# Mutations in an antibody Fv directed at a DUF5110 domain-containing protein

The target is a DUF5110 domain-containing protein from Candidatus Marsarchaeota: MAKFDGVKGYLLLEIEKSPNEVTLVFRDNRFLFISAEGGEIVLEGDDVEGSEVEGVSETGGQLEVRFKDGKRLVAKSTVGKLQSESIPE

The starting Fv, numbered sequentially along its heavy (H:) and light (L:) chains, is: VH: EVQLVESGGGVVQPGRSLRLSCAASGFTFSEKKMHWVRQAPGKGPEWVAVIKTAGNRTHSADSVKGRFTISRDNSFNTLYLQMNSLGPEDTAVYYCARGPGPGNRSSYIFALGFWGQGTLVTVSS VL: QSVLTQPPSVSGAPGQRVTISCTGSSSNVGSDPGVHWYQQLPGRAPKLLIFDNNKRPSGVPDRFSGSKSGTSASLAITGLQTEDEAYYYCQSYDYSLRAYVFGGGTKVTVL

The two are predicted to dock like this:
Amino acid sequence: MAKFDGVKGYLLLEIEKSPNEVTLVFRDNRFLFISAEGGEIVLEGDDVEGSEVEGVSETGGQLEVRFKDGKRLVAKSTVGKLQSESIPE
Amino acid sequence: EVQLVESGGGVVQPGRSLRLSCAASGFTFSEKKMHWVRQAPGKGPEWVAVIKTAGNRTHSADSVKGRFTISRDNSFNTLYLQMNSLGPEDTAVYYCARGPGPGNRSSYIFALGFWGQGTLVTVSS
Amino acid sequence: QSVLTQPPSVSGAPGQRVTISCTGSSSNVGSDPGVHWYQQLPGRAPKLLIFDNNKRPSGVPDRFSGSKSGTSASLAITGLQTEDEAYYYCQSYDYSLRAYVFGGGTKVTVL
Repeated sequence: MAKFDGVKGYLLLEIEKSPNEVTLVFRDNRFLFISAEGGEIVLEGDDVEGSEVEGVSETGGQLEVRFKDGKRLVAKSTVGKLQSESIPE
Repeated sequence: EVQLVESGGGVVQPGRSLRLSCAASGFTFSEKKMHWVRQAPGKGPEWVAVIKTAGNRTHSADSVKGRFTISRDNSFNTLYLQMNSLGPEDTAVYYCARGPGPGNRSSYIFALGFWGQGTLVTVSS
Repeated sequence: QSVLTQPPSVSGAPGQRVTISCTGSSSNVGSDPGVHWYQQLPGRAPKLLIFDNNKRPSGVPDRFSGSKSGTSASLAITGLQTEDEAYYYCQSYDYSLRAYVFGGGTKVTVL
């Protein structure tokens, strides 16, 4: 199974953010966890709650979530790299 | 101990505006999204709006969209509801509310674990 | 009109069991996250009684229990006591409305 298949096509319900961790909560008890290996996480992009995920990409130490309505959310670390985990994967 | 104290309710004429406040204590206010919920006499609660931790994202029920604005001031631990174009259907006790606790990595709970005492808004001629 | 349907009242004698139904749809009760229940004593704010279908917050007696099947949920009160006389509301999240949705409430009367 490809990474992030468990969240593709699902409605984003909630974004829960702390300085170094972000949880994206999707319909049907699906999650995307993003954590920083140092520093803090910065979220950039559109107001994406209520949109369905089209895809997720990891590039250059960033994580981009693209939505079917053309909206985007980008997660960056202030100093380094991100770790990510989806449930289910 | 979480405490939420609403104020600003009263009697107003139709078409007028009113601003409600909710003073919060006993938790890190800036780290929690906050809600307004109302309850008309003899009826069940009706969710009104939510505001995220930084105050830059909000969502409201269709019944109040465009008329009510939720806002917050994290430096004063205060939640607000600006209510414009009030009608008789807006008569209710208004509660501020917060979720039951922090989420966890395997589940998220869309419940309201803490409620204030409420403030009564009456819209009548 | 409330999004979730509850009976307007139920009654029982002390020591008996009563149940309260909550009927919703596939976009709320029939989905995850689950169903929550609140107790409201006269003149008071609602208090969270059951969350995530069947879990009790600290301090809630085990004579309160909840369950969910399909698009319906149920709250049961066993060993009914006079202090259980209150209104009870179910609540779910509706992903189509993007809203917290409640039942109209059920008054429990202790005979």

All structures and binding outcomes here are computed predictions, not assay measurements.

## H:arginine 57 to lysine and H:tyrosine 108 to leucine

H:Arg57 in CDR-H2 has no lasting target contact, while H:Tyr108 in CDR-H3 rests on target Val25. Changing them to lysine and leucine leaves predicted binding about as it is.

The lysine pairs with target Asp47 and the leucine meets Thr23, Val25, Phe31 and Phe33, but losses at target Leu13 and Asn29 may offset this. Neither mutation is kept.

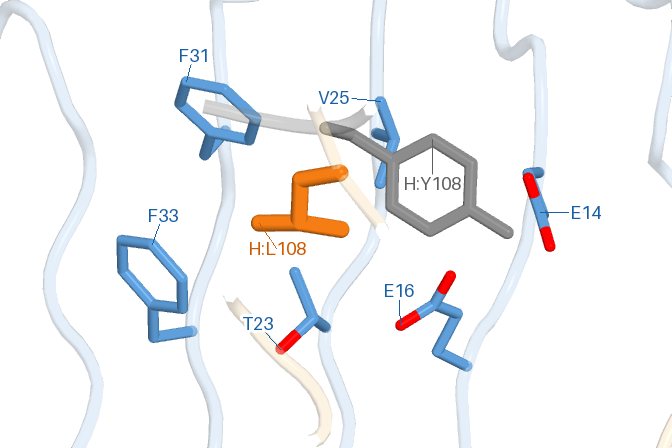
H:tyrosine 108 to leucine near target Val25, Phe31 and Phe33, with the old side chain gray, the new orange and target residues blue. The close-ups each come from a single predicted structure, whose polar contacts are dashed; a bond that most other predictions lack is treated as absent in the text.

## H:serine 106 to glutamine

H:Ser106 in CDR-H3 grazes target Phe31. With glutamine here, the mutant is predicted to bind about as tightly as the starting design. Glutamine finds no stable partner, probably staying in solvent, and serine is retained.

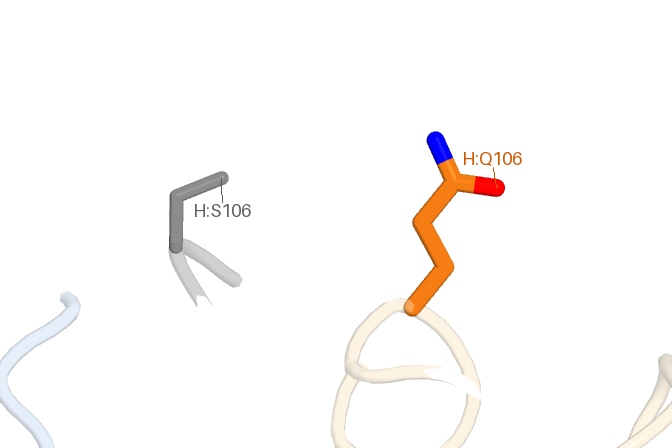
H:serine 106 to glutamine, with the earlier binder superposed on the new pose and no target residue close enough to draw.

## L:tyrosine 95 to lysine

L:Tyr95 in CDR-L3 lies against target Leu11 and Arg27, hydrogen bonding to the latter. According to the model, lysine likely diminishes binding. The mutant cannot be placed reliably, but a positive charge beside Arg27 is plausibly unfavorable.

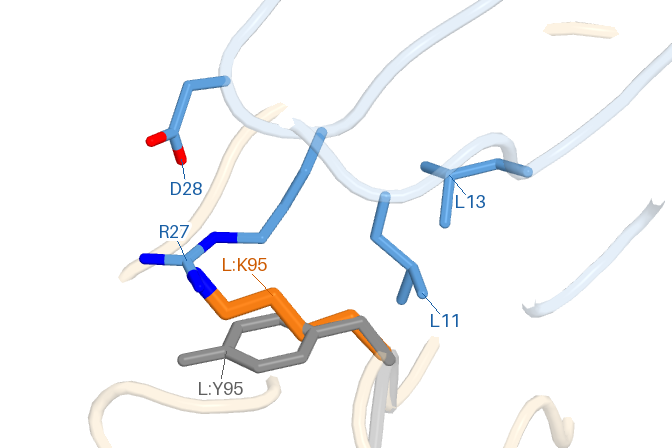
L:tyrosine 95 to lysine, superposed on the earlier pose, near target Leu11, Leu13, Arg27 and Asp28.

## L:tyrosine 95 to leucine

Leucine next replaces the same tyrosine beside target Leu11 and Arg27. This mutant performs worse in prediction than the starting design. Its pose is also uncertain, but the two substitutions suggest that the ring, its hydroxyl or both matter. Tyrosine stays.

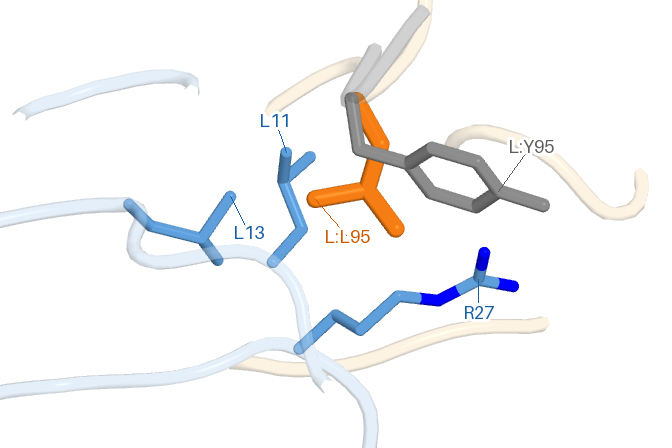
L:tyrosine 95 to leucine near target Leu11, Leu13 and Arg27.

## H:phenylalanine 110 to tyrosine

H:Phe110 contacts target Leu13, Glu14 and Val25. At this CDR-H3 position, tyrosine leaves computed binding essentially unchanged.

The ring remains on Val25 and gains a hydrogen bond to Glu14, while the Leu13 contact and the salt bridge from H:Arg105 to target Glu85 disappear. The exchange appears even, and phenylalanine stays.

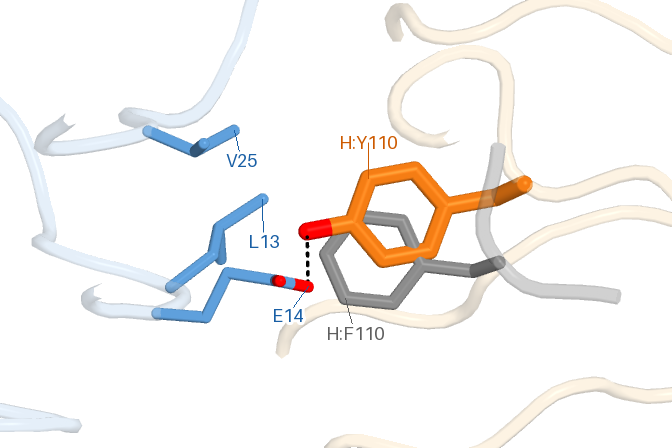
H:phenylalanine 110 to tyrosine near target Leu13, Glu14 and Val25.

## H:proline 102 to valine and H:asparagine 104 to valine

Neither CDR-H3 residue touches the target consistently. With valine at both positions, the mutant is predicted to bind more tightly and becomes the best design so far.

H:Val102 lies along target Glu16, Lys17, Ser18 and Glu21, while H:Val104 brushes Thr23, Phe31 and Phe33. H:Lys33 gains a salt bridge to target Glu16. Valine favors an extended backbone, which may fit the loop to the target's strands, though this mutant cannot apportion the credit.

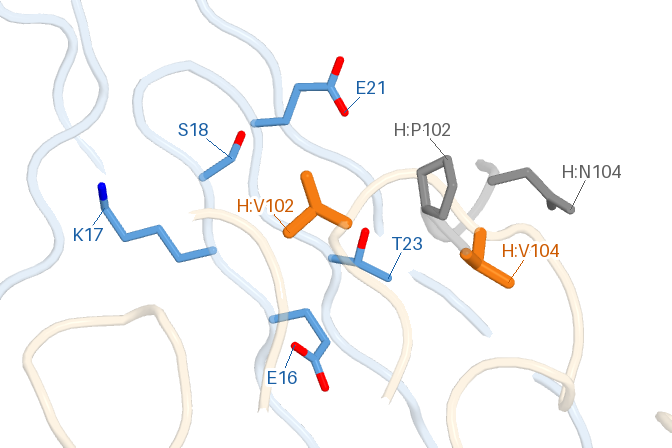
H:proline 102 to valine and H:asparagine 104 to valine near target Glu16, Lys17, Ser18, Glu21 and Thr23, with the earlier binder superposed on the new pose.

## H:lysine 52 to glycine and H:valine 102 to isoleucine

H:Lys52 in CDR-H2 forms salt bridges with target Glu14 and Glu49, and H:Val102 contacts Glu16 through Ser18 and Glu21. The model indicates that glycine and isoleucine together likely diminish binding sharply.

No dependable pose emerges. Lost charge pairing, crowding by isoleucine or both could be responsible, and both mutations are dropped.

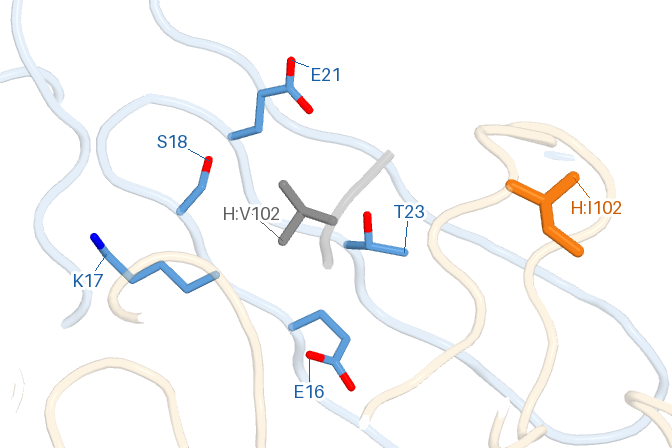
H:valine 102 to isoleucine, superposed on the earlier pose, near target Glu16, Lys17, Ser18 and Glu21.

## H:phenylalanine 110 to leucine

Leucine removes the ring that meets target Leu13, Glu14 and Val25. The mutant fares worse in prediction than the best design so far.

Leucine keeps only Glu14, the binder shifts, and H:Val102 leaves target Glu16 and Lys17. The ring, which is retained, may help fix the binder's position.

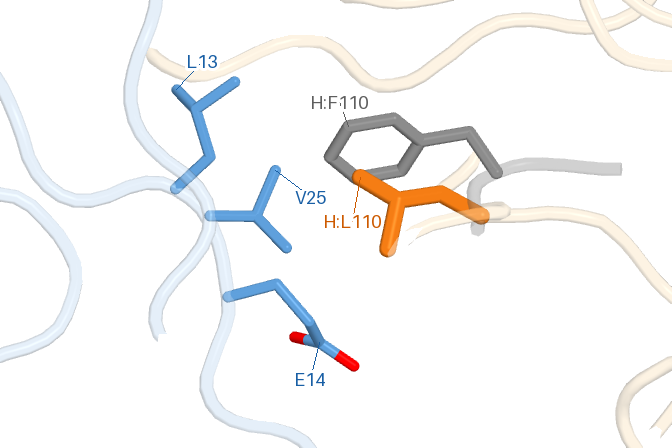
H:phenylalanine 110 to leucine near target Leu13, Glu14 and Val25.

## H:valine 104 to isoleucine and H:arginine 105 to isoleucine

H:Val104 skims target Thr23, Phe31 and Phe33, while H:Arg105 rests on Phe33 and pairs with Glu85. Isoleucine at both CDR-H3 positions greatly weakens predicted binding.

The pose is unresolved. Isoleucine cannot replace the salt bridge, but added bulk at H:104 may also contribute. Neither mutation is kept.

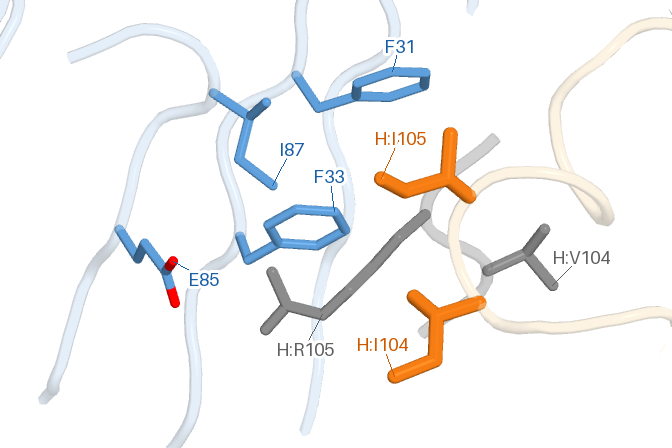
H:valine 104 to isoleucine and H:arginine 105 to isoleucine near target Phe31, Phe33, Glu85 and Ile87.

## H:glycine 55 to phenylalanine

H:Gly55 in CDR-H2 makes no persistent contact. With phenylalanine, the result is a much tighter predicted binder than the best design so far, and it is carried forward.

The ring reaches target Leu43 and Leu73, probably burying a previously unused hydrophobic patch. Nearby, H:Ala54 settles on target Ile15 and H:Thr53 hydrogen bonds to Glu16.

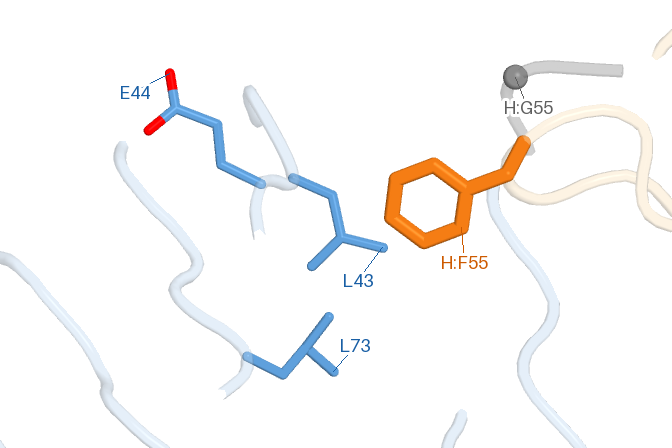
H:glycine 55 to phenylalanine near target Leu43, Glu44 and Leu73.

## H:valine 104 to asparagine

H:Val104 only lightly touches target Thr23, Phe31 and Phe33. By the model's account, restoring asparagine likely diminishes binding greatly, so valine stays.

Asparagine grazes the same residues, so direct contacts do not explain the loss. An effect on loop shape is possible, since H:Val102 loses target Val22 and H:Thr53 its hydrogen bond to Glu16.

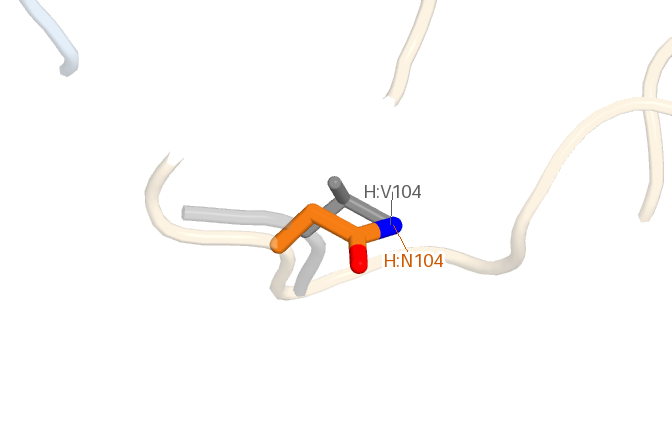
H:valine 104 to asparagine, with no target residue close enough to draw.

## H:serine 106 to phenylalanine and L:serine 31 to methionine

H:Ser106 just reaches target Phe31, and L:Ser31 in CDR-L1 just reaches Arg27. With phenylalanine and methionine, the mutant performs far worse in prediction than the best design so far and is set aside.

The new ring contacts target Val25, Asn29 and Phe31, while methionine finds no partner. H:Phe110 loses target Val25, and L:Asp32 loses packing on Arg27 and a hydrogen bond to the Asp28 backbone. Either larger residue might displace its neighbors.

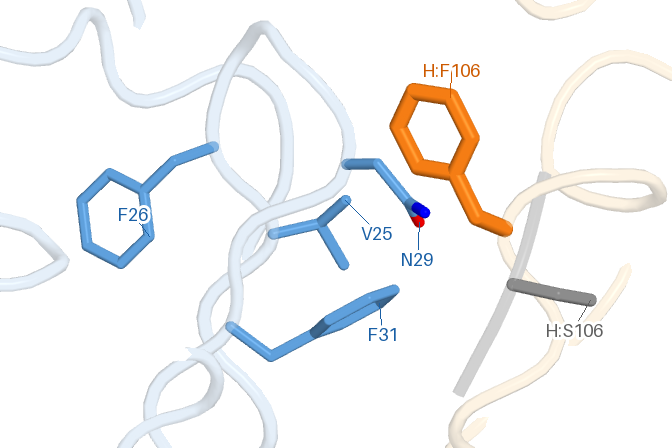
H:serine 106 to phenylalanine near target Val25, Phe26, Asn29 and Phe31.

## H:isoleucine 109 to valine and L:alanine 99 to lysine

H:Ile109 in CDR-H3 sits on target Val25, whereas L:Ala99 in CDR-L3 has no regular contact. Valine and lysine together strengthen predicted binding, and both are carried forward.

H:Val109 touches target Glu14 as well as Val25, and L:Arg98 gains a salt bridge to Asp47. L:Lys99 remains unpaired but may complement this acidic surface from a distance. The two contributions cannot be separated.

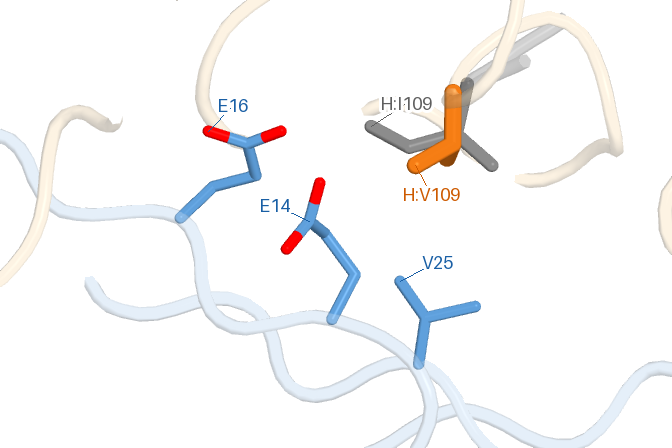
H:isoleucine 109 to valine near target Glu14, Glu16 and Val25.

## H:serine 106 to isoleucine

Isoleucine now replaces the serine bordering target Phe31. The result is a far looser predicted binder than the best design so far, and serine stays.

Isoleucine still only grazes Phe31, while interactions with target Glu16, Asp47 and Ile87 are lost elsewhere. Given the glutamine and phenylalanine mutants, this position may prefer a polar side chain.

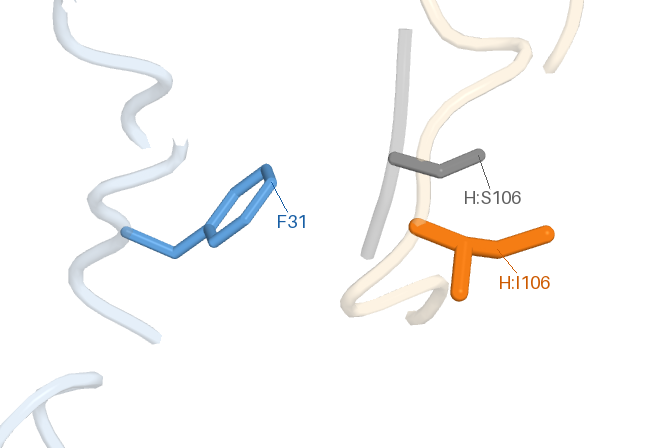
H:serine 106 to isoleucine near target Phe31.

## H:phenylalanine 55 to glycine and H:valine 102 to proline

H:Phe55 covers target Leu43, Glu44 and Leu73, and H:Val102 contacts Glu16 through Ser18, Glu21 and Val22. The model suggests that reverting both likely diminishes binding severely, so neither reversion is kept.

Glycine gives up the leucine patch, while proline keeps all of valine's partners except Val22. This hints that the missing ring matters more, without isolating it.

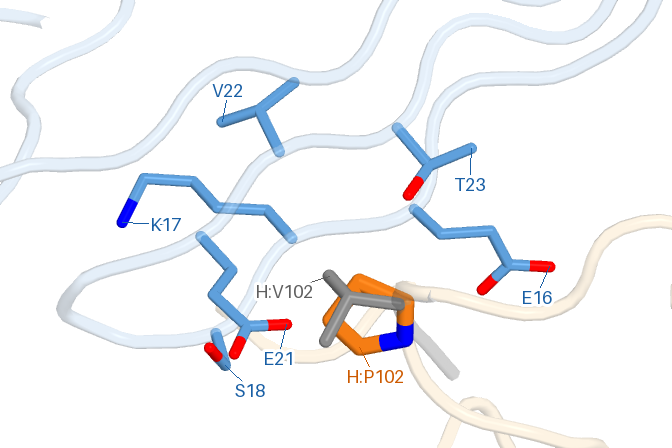
H:valine 102 to proline near target Glu16, Lys17, Ser18, Glu21 and Val22.

## H:phenylalanine 110 to proline

H:Phe110 now rests on target Leu13 and Glu14. The proline mutant fares far worse in prediction than the best design so far and is discarded.

Proline holds neither contact and may distort the loop. With tyrosine tolerated and leucine unfavorable, the position appears to need an aromatic ring.

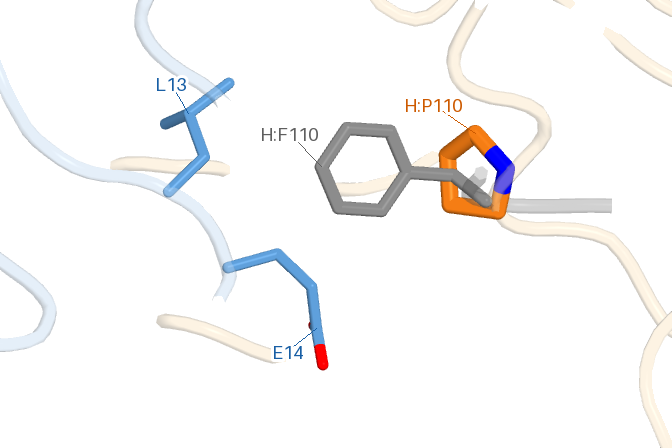
H:phenylalanine 110 to proline near target Leu13 and Glu14.

## H:lysine 52 to glutamine

H:Lys52 lies against target Glu14 and pairs with both Glu14 and Glu49. At this CDR-H2 position, glutamine greatly weakens predicted binding, so lysine stays.

Glutamine still touches Glu14 but forms no salt bridges, suggesting that the positive charge is what matters.

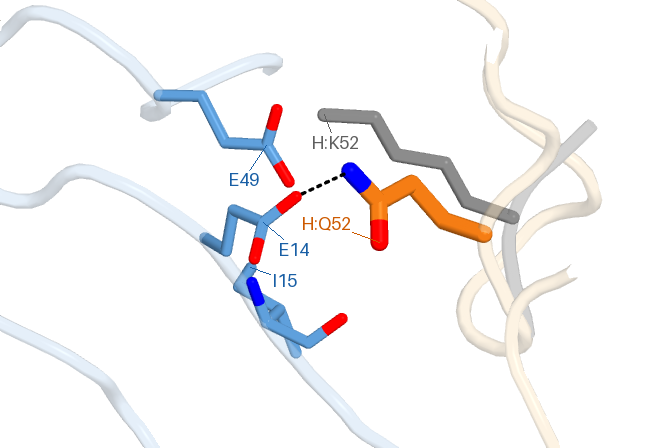
H:lysine 52 to glutamine near target Glu14, Ile15 and Glu49.

## The final design and the target's preferences

The best design overall, predicted to bind far better than the start and with a confidently modelled interface, carries H:Phe55, H:Val102, H:Val104, H:Val109 and L:Lys99: VH: EVQLVESGGGVVQPGRSLRLSCAASGFTFSEKKMHWVRQAPGKGPEWVAVIKTAFNRTHSADSVKGRFTISRDNSFNTLYLQMNSLGPEDTAVYYCARGPGVGVRSSYVFALGFWGQGTLVTVSS VL: QSVLTQPPSVSGAPGQRVTISCTGSSSNVGSDPGVHWYQQLPGRAPKLLIFDNNKRPSGVPDRFSGSKSGTSASLAITGLQTEDEAYYYCQSYDYSLRKYVFGGGTKVTVL

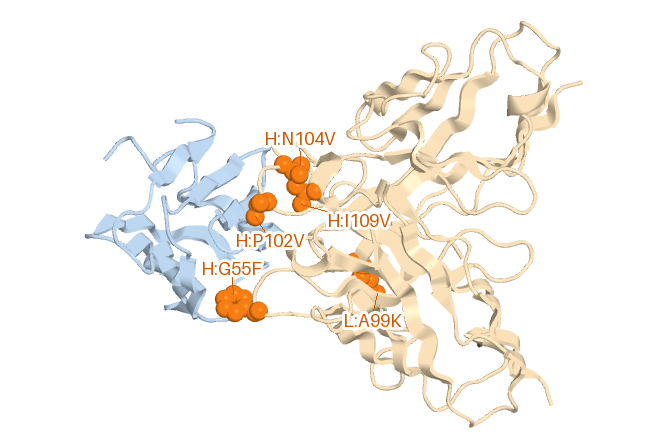
The final complex, with the target pale blue, the binder pale orange and the mutated side chains as orange spheres.

The predictions favor positive charges facing the target's acidic residues, most clearly H:Lys52 at Glu14 and Glu49. In the model, H:Lys33 also pairs with target Glu14 and Glu16, H:Arg57 with Asp47, L:Arg98 with Asp47 and Glu49, and H:Arg105 with Glu85.

They also favor aromatic rings on the target's strands: H:Phe55 over Leu43 and Leu73, phenylalanine or tyrosine at H:110 by Glu14, and L:Tyr95 against Leu11, Leu13 and Arg27. Within CDR-H3 they favor valine at H:104 and, on the evidence of paired mutations only, at H:102 and H:109.

They disfavor neutralizing H:Lys52, removing these rings, or putting a bulky hydrophobic residue at H:106. New contacts appear to help little when they cost established ones.